Variants of a minibinder against ThiS

The target is the bacterial thiamine biosynthesis protein ThiS, and the binder is a helical miniprotein of 91 residues.

Target sequence: MEIMVNGQPQSMAAGSTVADIAEARELVGKGGVAIAVNGAVVRQADWPRKRLEEGDKVVILTAVQGG

Starting design: NHLMKDIKEVLVKVEKFSNLDVLAVFAVMIYYLSKSDPKAARELKRVAENGGKKEKVKLIKKVLYSTLETNPKIMKELMPLLKRVVKELKQ

Co-folded model of the target and the binder:
Amino acid sequence: MEIMVNGQPQSMAAGSTVADIAEARELVGKGGVAIAVNGAVVRQADWPRKRLEEGDKVVILTAVQGG
Amino acid sequence: NHLMKDIKEVLVKVEKFSNLDVLAVFAVMIYYLSKSDPKAARELKRVAENGGKKEKVKLIKKVLYSTLETNPKIMKELMPLLKRVVKELKQ
């Protein structure tokens, strides 16, 4: 399936979750990360349960301060 | 008129949020504005990654009032998203 991450297309396996995006980008365990799917914020505790679908629009922001 | 009051209510709550919760508000705004106001979305991205909390809140305020003035149709569509995220981030 194909999703949009920060305006760029990305191929993902069917059944992928927000946690799979976070792992690929080495964001698991880091503070200062916000992720929204289709305008709805997904809190870090919910990343493993948030399944992605074809055409989902994901915004990922990282704050540099505090690491 | 309703939009002006809604903006003020959102801003009062956002001013009390943690830096991380303010960042989440940025993510929602960027999601919606990337197509309708790409200049605003680019500035939001830059400040989200590089700015402190005060600068982030100031930019939210600037973008919301500017959007209301220049394109109230966009503001009408954005406001429900903002109300939802603010409600969800409130403990």

The starting design lays helix 2 across the target's strands and neighbouring loops. Binder Leu23, Ala27 and Ile30 cover a hydrophobic patch formed by target Ala34, Val59 and Leu61, while binder Leu20 meets target Gly32 and binder Ala24 meets target Val41. Binder Tyr31 rests on target Asn38, Gly39 and Lys57, with binder Lys35 close to that lysine's like charge. From helix 3, binder Ala48 touches target Leu61. From helix 5, binder Val85 sits against target Val41, and the backbone of binder Glu88 hydrogen-bonds to target Arg43.

Every structure and outcome here is computed, not measured, with effects judged by comparing modelled interfaces. All edits are to the binder, and each design is compared with the parent, meaning the best design so far.

1. Should L89W be considered a gain-of-binding variant? Prediction: No, it loses a great deal of binding. Binder Leu89, in helix 5, only grazes target Arg43, whereas tryptophan lies against both Arg43 and target Val41. Elsewhere, binder Val85 loses target Val41, binder Glu88 loses its hydrogen bond to target Arg43, and binder Ala27 loses target Leu61. The large ring seems to make room for itself by disturbing the existing fit. The starting design remains the parent.

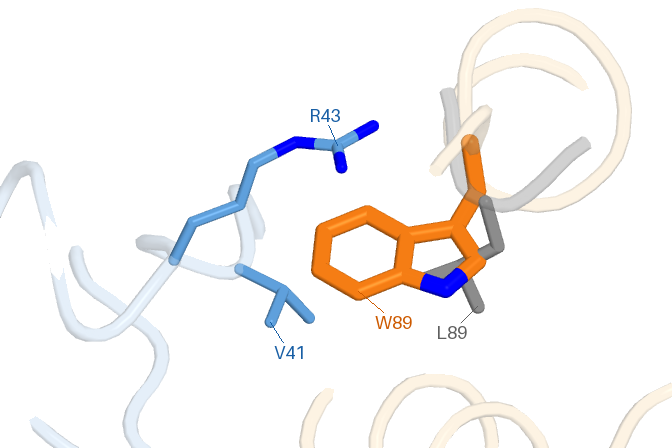
L89W beside target Val41 and Arg43, with the old side chain in gray, the new one in orange and target residues in blue. In every panel, a dashed line is a polar contact in that particular model; the description keeps to bonds found in a majority of the models.

2. Is complex formation with the target favoured or disfavoured by L23M? Prediction: Favoured. In helix 2, binder Leu23 contacts target Ala34 and Leu61; methionine gives up Ala34, keeps Leu61 and reaches Thr62 and Ala63. Helix 3 also engages, as binder Lys45 and Glu49 meet target Leu61 and Glu49 hydrogen-bonds to the backbone of target Thr62, although binder Ala27 loses Leu61. A flexible, unbranched side chain probably follows the end of this strand more easily. L23M is carried forward.

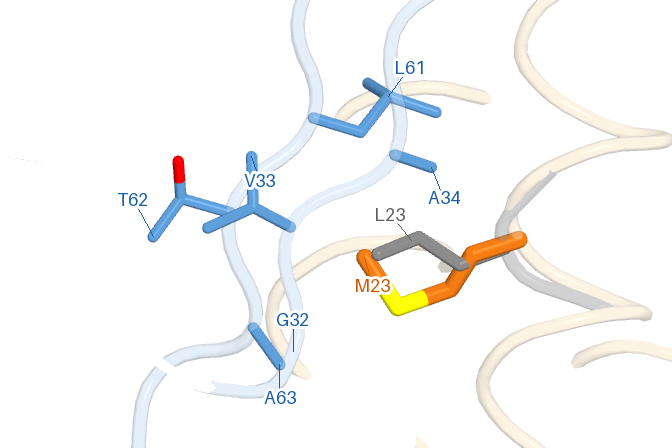
L23M with target Gly32, Val33, Ala34, Leu61, Thr62 and Ala63.

3. Does Y32K compromise binding relative to the parent? Prediction: No, it is an improvement. Neither tyrosine nor lysine at this helix 2 position keeps in contact with the target, so the contacts do not explain the gain. Lysine generally suits a helix surface, which may help indirectly. Y32K joins L23M in the parent.

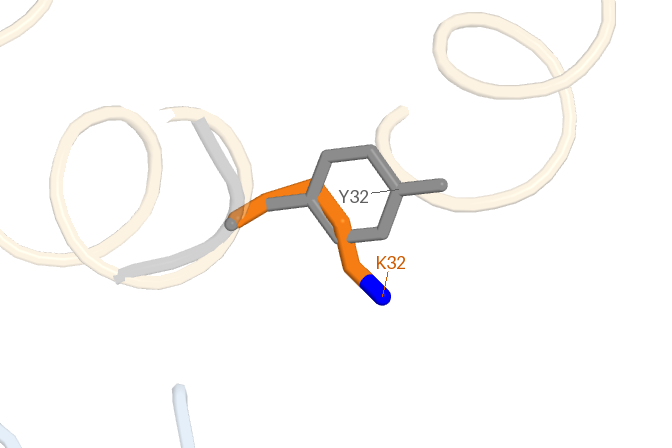
Y32K, with no target residue near enough to be drawn.

4. At a best estimate, does A27W with L89G strengthen, weaken or preserve binding? Prediction: It weakens binding severely. In the parent, binder Ala27 fits against target Val59, and binder Leu89 skims target Arg43. The variant cannot be placed reliably on the target, so its contacts are unknown. Tryptophan may be too large for the space between helix 2 and the strands, and glycine may loosen helix 5, but the two effects cannot be separated. Neither edit is kept.

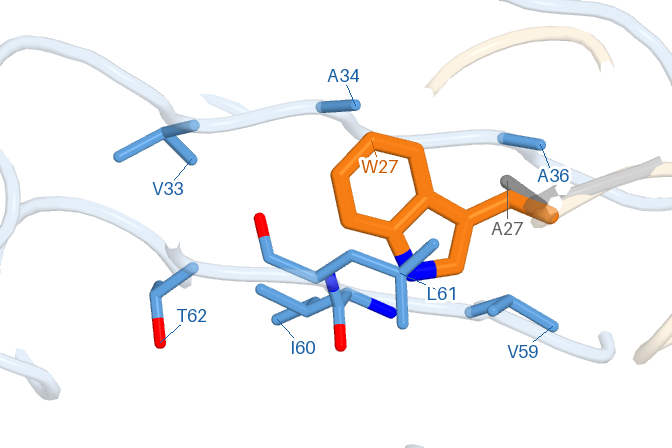
A27W, laid onto the parent's pose, among target residues including Ala34, Ala36, Val59 and Leu61.

5. Do L20M and L89M make this binder stickier to the target? Prediction: No, less sticky. Binder Met20 touches target Gly32 and Val33 just as leucine does, and binder Met89 turns a glancing contact with target Arg43 into a fuller one. These contacts reveal neither the cause of the loss nor which edit is responsible. The parent keeps both leucines.

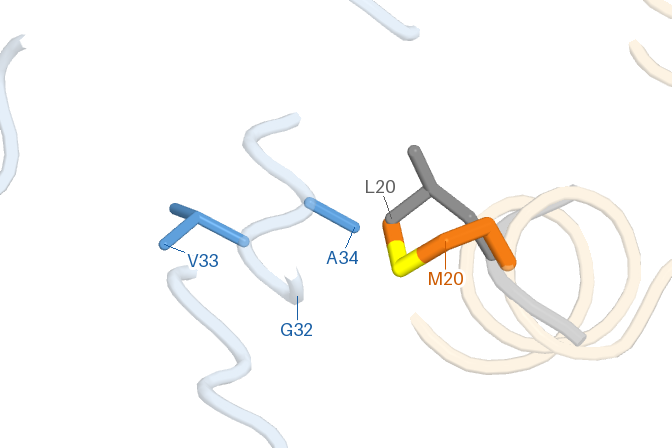
L20M next to target Gly32, Val33 and Ala34.

6. Is binding impaired by E49V? Prediction: Yes, impaired. Binder Glu49, in helix 3, lies along target Leu61 and Thr62, hydrogen-bonds to the Thr62 backbone, and shares a backbone-to-backbone hydrogen bond with target Val64. Valine keeps that last bond and leans on Val64, but gives up the rest, and binder Lys45 also loses target Leu61. The likely cost is that short, nonpolar valine has neither glutamate's reach nor its hydrogen-bond acceptor. Glu49 stays.

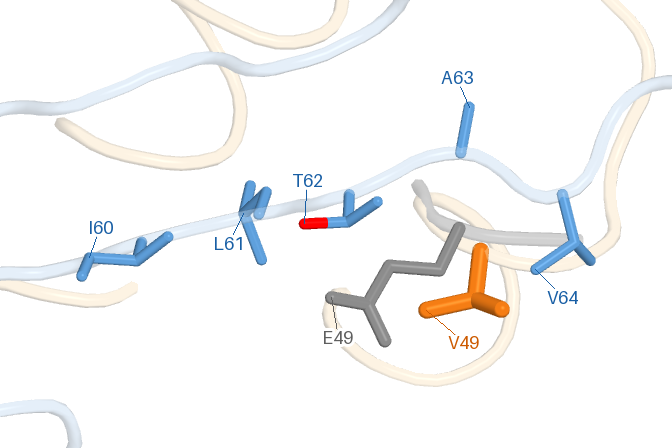
E49V alongside the target segment from Ile60 to Val64.

7. Should F26M with Y31V be considered a gain-of-binding variant? Prediction: No, the pair is about neutral. Binder position 26 only brushes target Leu61 with either side chain. Binder Val31 keeps tyrosine's contact with target Asn38 but exchanges Gly39 and Lys57 for Val59. Meanwhile binder Val28 and Leu81 pick up target Gly39, and binder Ala27 shifts from target Val59 to Leu61. Neighbouring residues appear to make up for the missing ring. The parent is unchanged.

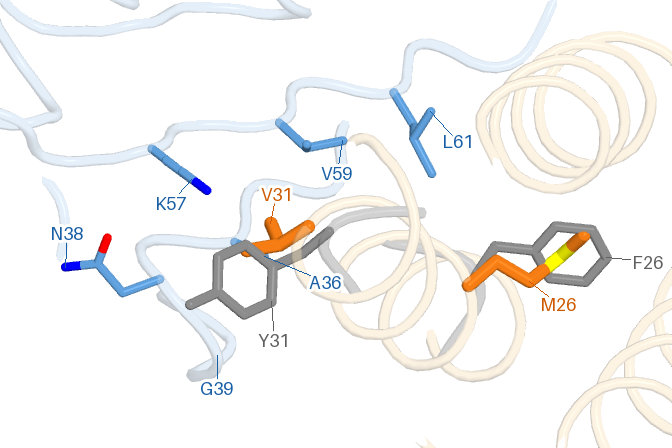
Y31V and F26M with target Ala36, Asn38, Gly39, Lys57, Val59 and Leu61.

8. Is complex formation favoured or disfavoured by A27Y with Y31G? Prediction: Strongly disfavoured. The parent sets binder Ala27 against target Val59 and binder Tyr31 against target Asn38, Gly39 and Lys57; the variant has no dependable modelled arrangement. Glycine removes the side chain at 31 and may destabilise helix 2. As in design 4, an aromatic ring at 27 could also crowd the strands, though again that edit is not tested alone. Both edits are dropped.

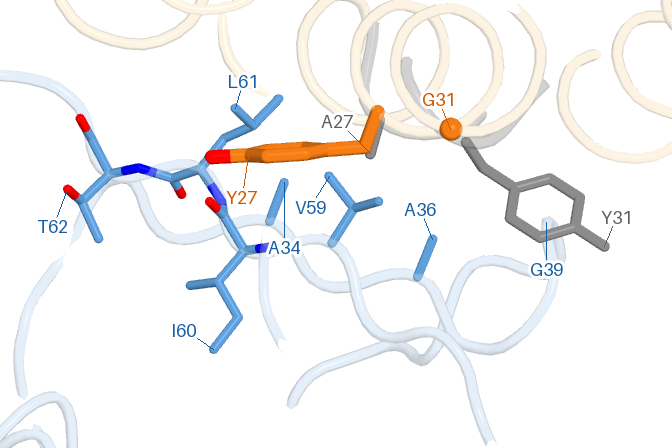
Y31G and A27Y, laid onto the parent's pose, near target residues including Ala36, Gly39, Val59 and Leu61.

9. Do N50Q and M79I compromise binding relative to the parent? Prediction: No, this design roughly matches it. Binder position 50, in helix 3, has only marginal contact with target Val64 as either amide, and binder position 79, in helix 5, has no lasting target contact before or after. Conservative edits outside the main interface plausibly change little. Neither is carried forward.

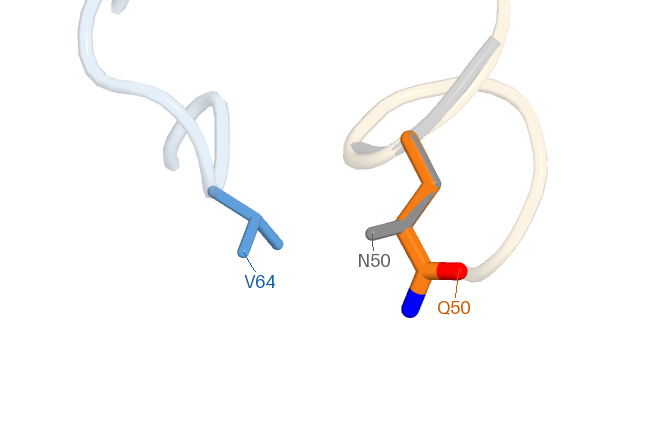
N50Q near target Val64.

10. At a best estimate, does L81F strengthen, weaken or preserve binding? Prediction: It preserves it. Binder Leu81, in helix 5, scarcely reaches target Gly39, while the larger phenylalanine settles against it. Covering a little more of this loop apparently adds little, and the parent retains leucine.

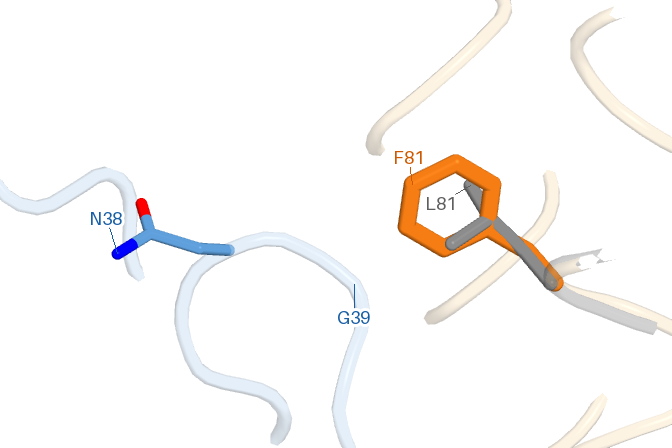
L81F beside target Asn38 and Gly39.

11. Does M23W make this binder stickier to the target? Prediction: No, far less sticky. Binder Met23 lies against target Leu61, Thr62 and Ala63, but with tryptophan no trustworthy placement emerges. Since leucine is accommodated here and methionine does better, the site seems to suit a medium-sized aliphatic chain and to lack room for a rigid double ring. Met23 stays.

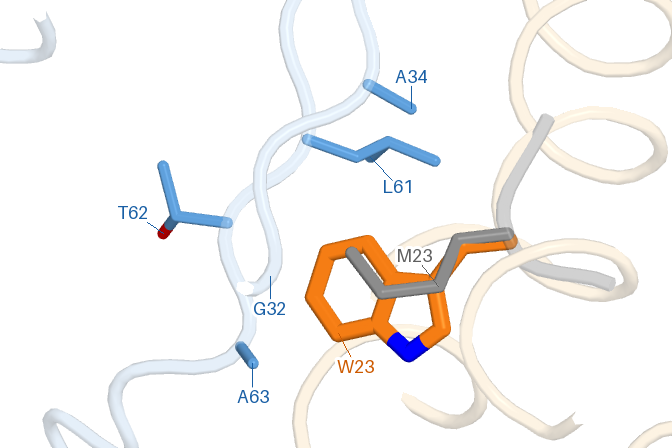
M23W with target Gly32, Ala34, Leu61, Thr62 and Ala63.

12. Is binding impaired by K76E? Prediction: No, it is preserved. This edit reverses a charge in helix 5, but neither lysine nor glutamate has a persistent partner on the target, which probably explains the indifference. The edit is not kept.

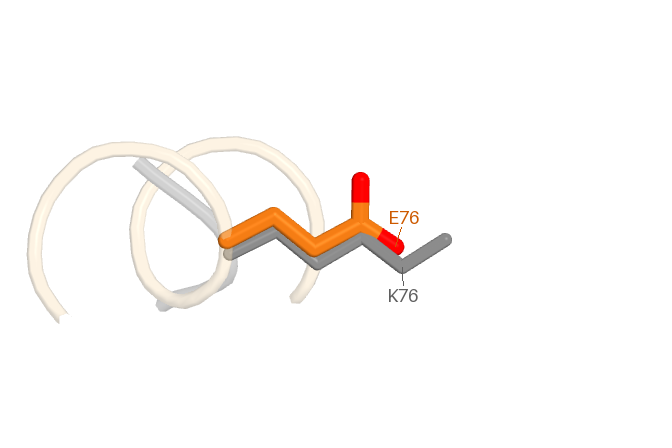
K76E, with no target residue close enough to show.

13. Should A24F with K45Y be considered a gain-of-binding variant? Prediction: No, binding is about the same. Binder Phe24 keeps alanine's contact with target Val41 and adds Ala34. Binder Tyr45 keeps lysine's contact with target Leu61, and both touches and hydrogen-bonds to target Asn6. However, binder Leu20 loses target Val33, and binder Glu49 loses target Leu61 and its hydrogen bond to the Thr62 backbone. The gains and losses may cancel. The parent stands.

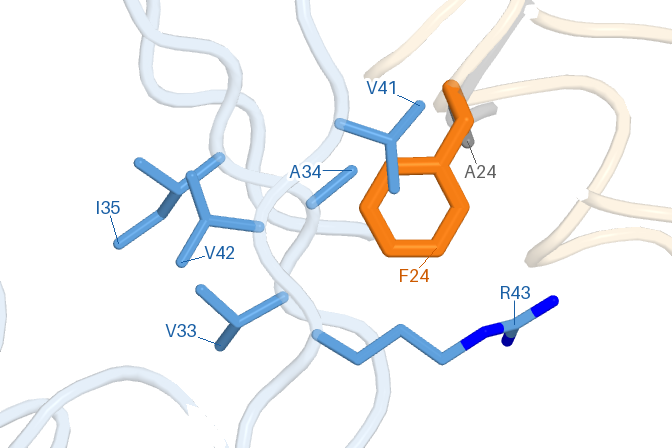
A24F among target residues including Val33, Ala34, Val41 and Arg43.

14. Is complex formation favoured or disfavoured by E88N? Prediction: Neither; it is essentially unaffected. The backbone of binder Glu88 hydrogen-bonds to target Arg43, whereas Asn88 holds no consistent target contact. This suggests that the bond, near the end of helix 5, contributes little. Glu88 remains.

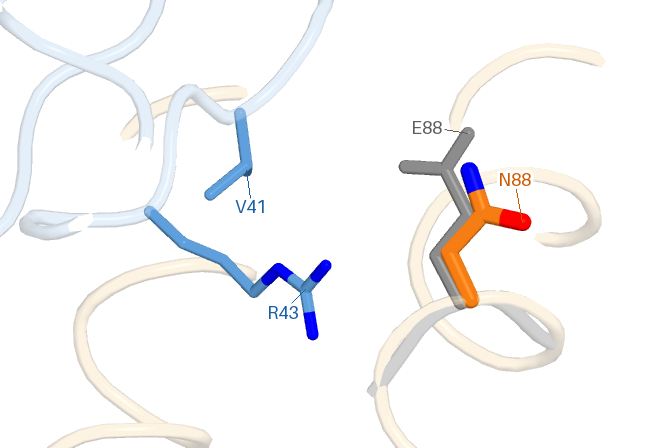
E88N near target Val41 and Arg43.

15. Do V85A and K90M compromise binding relative to the parent? Prediction: No, together they improve it. Both lie in helix 5. Binder Val85 rests on target Val41, which alanine only just reaches, and binder position 90 has no regular target contact as lysine or methionine. Binder Glu88 also comes near the like charge of target Asp46. These contacts do not account for the gain. The helix may sit more comfortably, but neither edit can be credited alone. Both are carried forward.

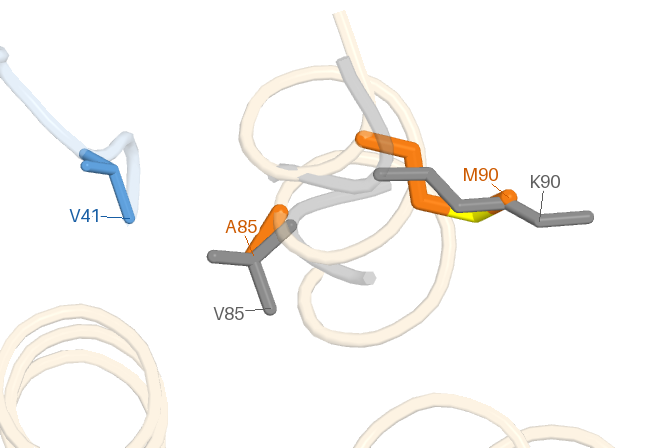
V85A and K90M with target Val41.

16. At a best estimate, does D21K with K35L strengthen, weaken or preserve binding? Prediction: It preserves it. In helix 2, binder position 21 makes no sustained target contact with either charge. Binder Lys35 has none in this parent either, and leucine merely grazes target Lys57, so there is probably little repulsion to relieve and little packing to gain. Neither edit is kept.

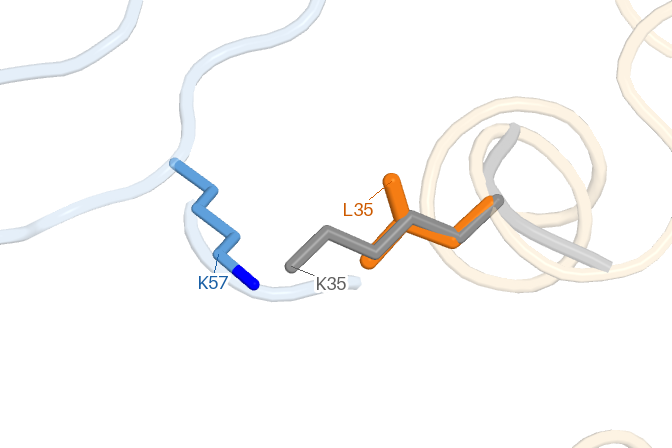
K35L beside target Lys57.

17. Do A24M and A85S make this binder stickier to the target? Prediction: No, about equally sticky. Binder Met24 adds target Ala34 to alanine's contact with Val41. Binder Ser85 brushes target Val41, as alanine does, and also Gly39. Binder Met23 gains target Ala34 and binder Glu88 and Leu89 gain target Val41, while binder Leu20 loses target Val33. As in design 13, a larger residue at 24 seems to fit, with no net benefit from the pair. The parent is unchanged.

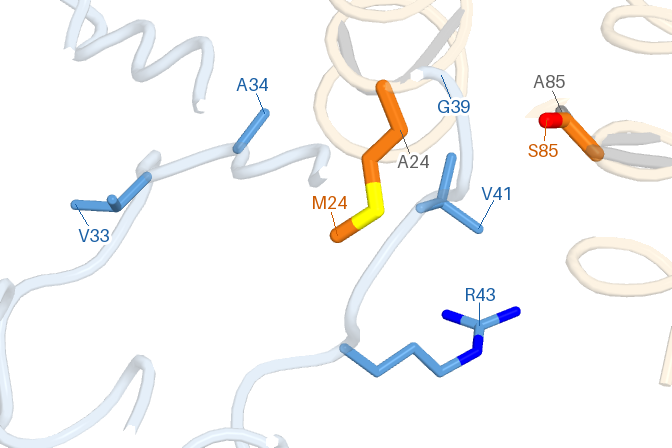
A24M and A85S with target Val33, Ala34, Gly39, Val41 and Arg43.

The best design overall is design 15, which carries L23M, Y32K, V85A and K90M. Its interface is modelled with confidence, and it is predicted to bind far better than the starting design.

Final design: NHLMKDIKEVLVKVEKFSNLDVMAVFAVMIYKLSKSDPKAARELKRVAENGGKKEKVKLIKKVLYSTLETNPKIMKELMPLLKRAVKELMQ

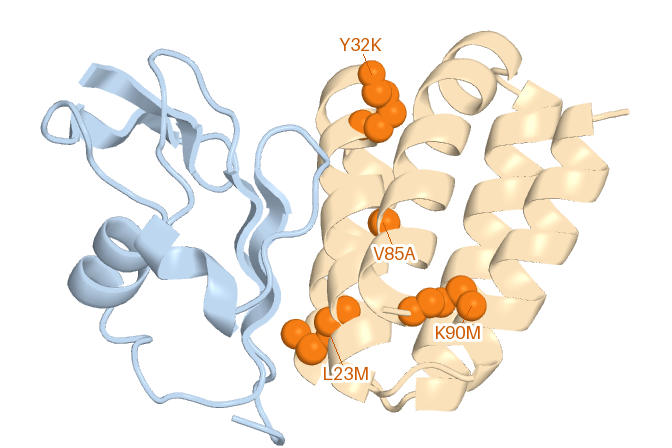
The whole final complex, with the target in pale blue, the binder in pale orange and side chains that differ from the start as orange spheres.

Against this target, the predictions favour a helix that fits closely over target Val59 and Leu61, with flexible methionine at binder position 23, small alanine at 27 and hydrophobic isoleucine at 30. Binder Leu20, Ala24, Val28 and Tyr31 extend that surface towards the target's loops, and positions 24 and 31 accept other hydrophobic side chains in the pairs tested. In helix 3, binder Lys45 and Ala48 help enclose target Leu61, and position 49 favours glutamate, which can hydrogen-bond to the backbone of target Thr62. Binder Lys32 and the pairing of Ala85 with Met90 are also favoured, for reasons the contacts leave open.

The predictions argue against tryptophan at binder position 23 or 89 and valine at 49. Aromatic rings at 27, glycine at 31 or 89, and methionine at 20 and 89 also look unfavourable, though that evidence comes only from paired edits. Extra contacts around the rim bring no reliable predicted gain, so the fit around target Leu61 is the feature to protect.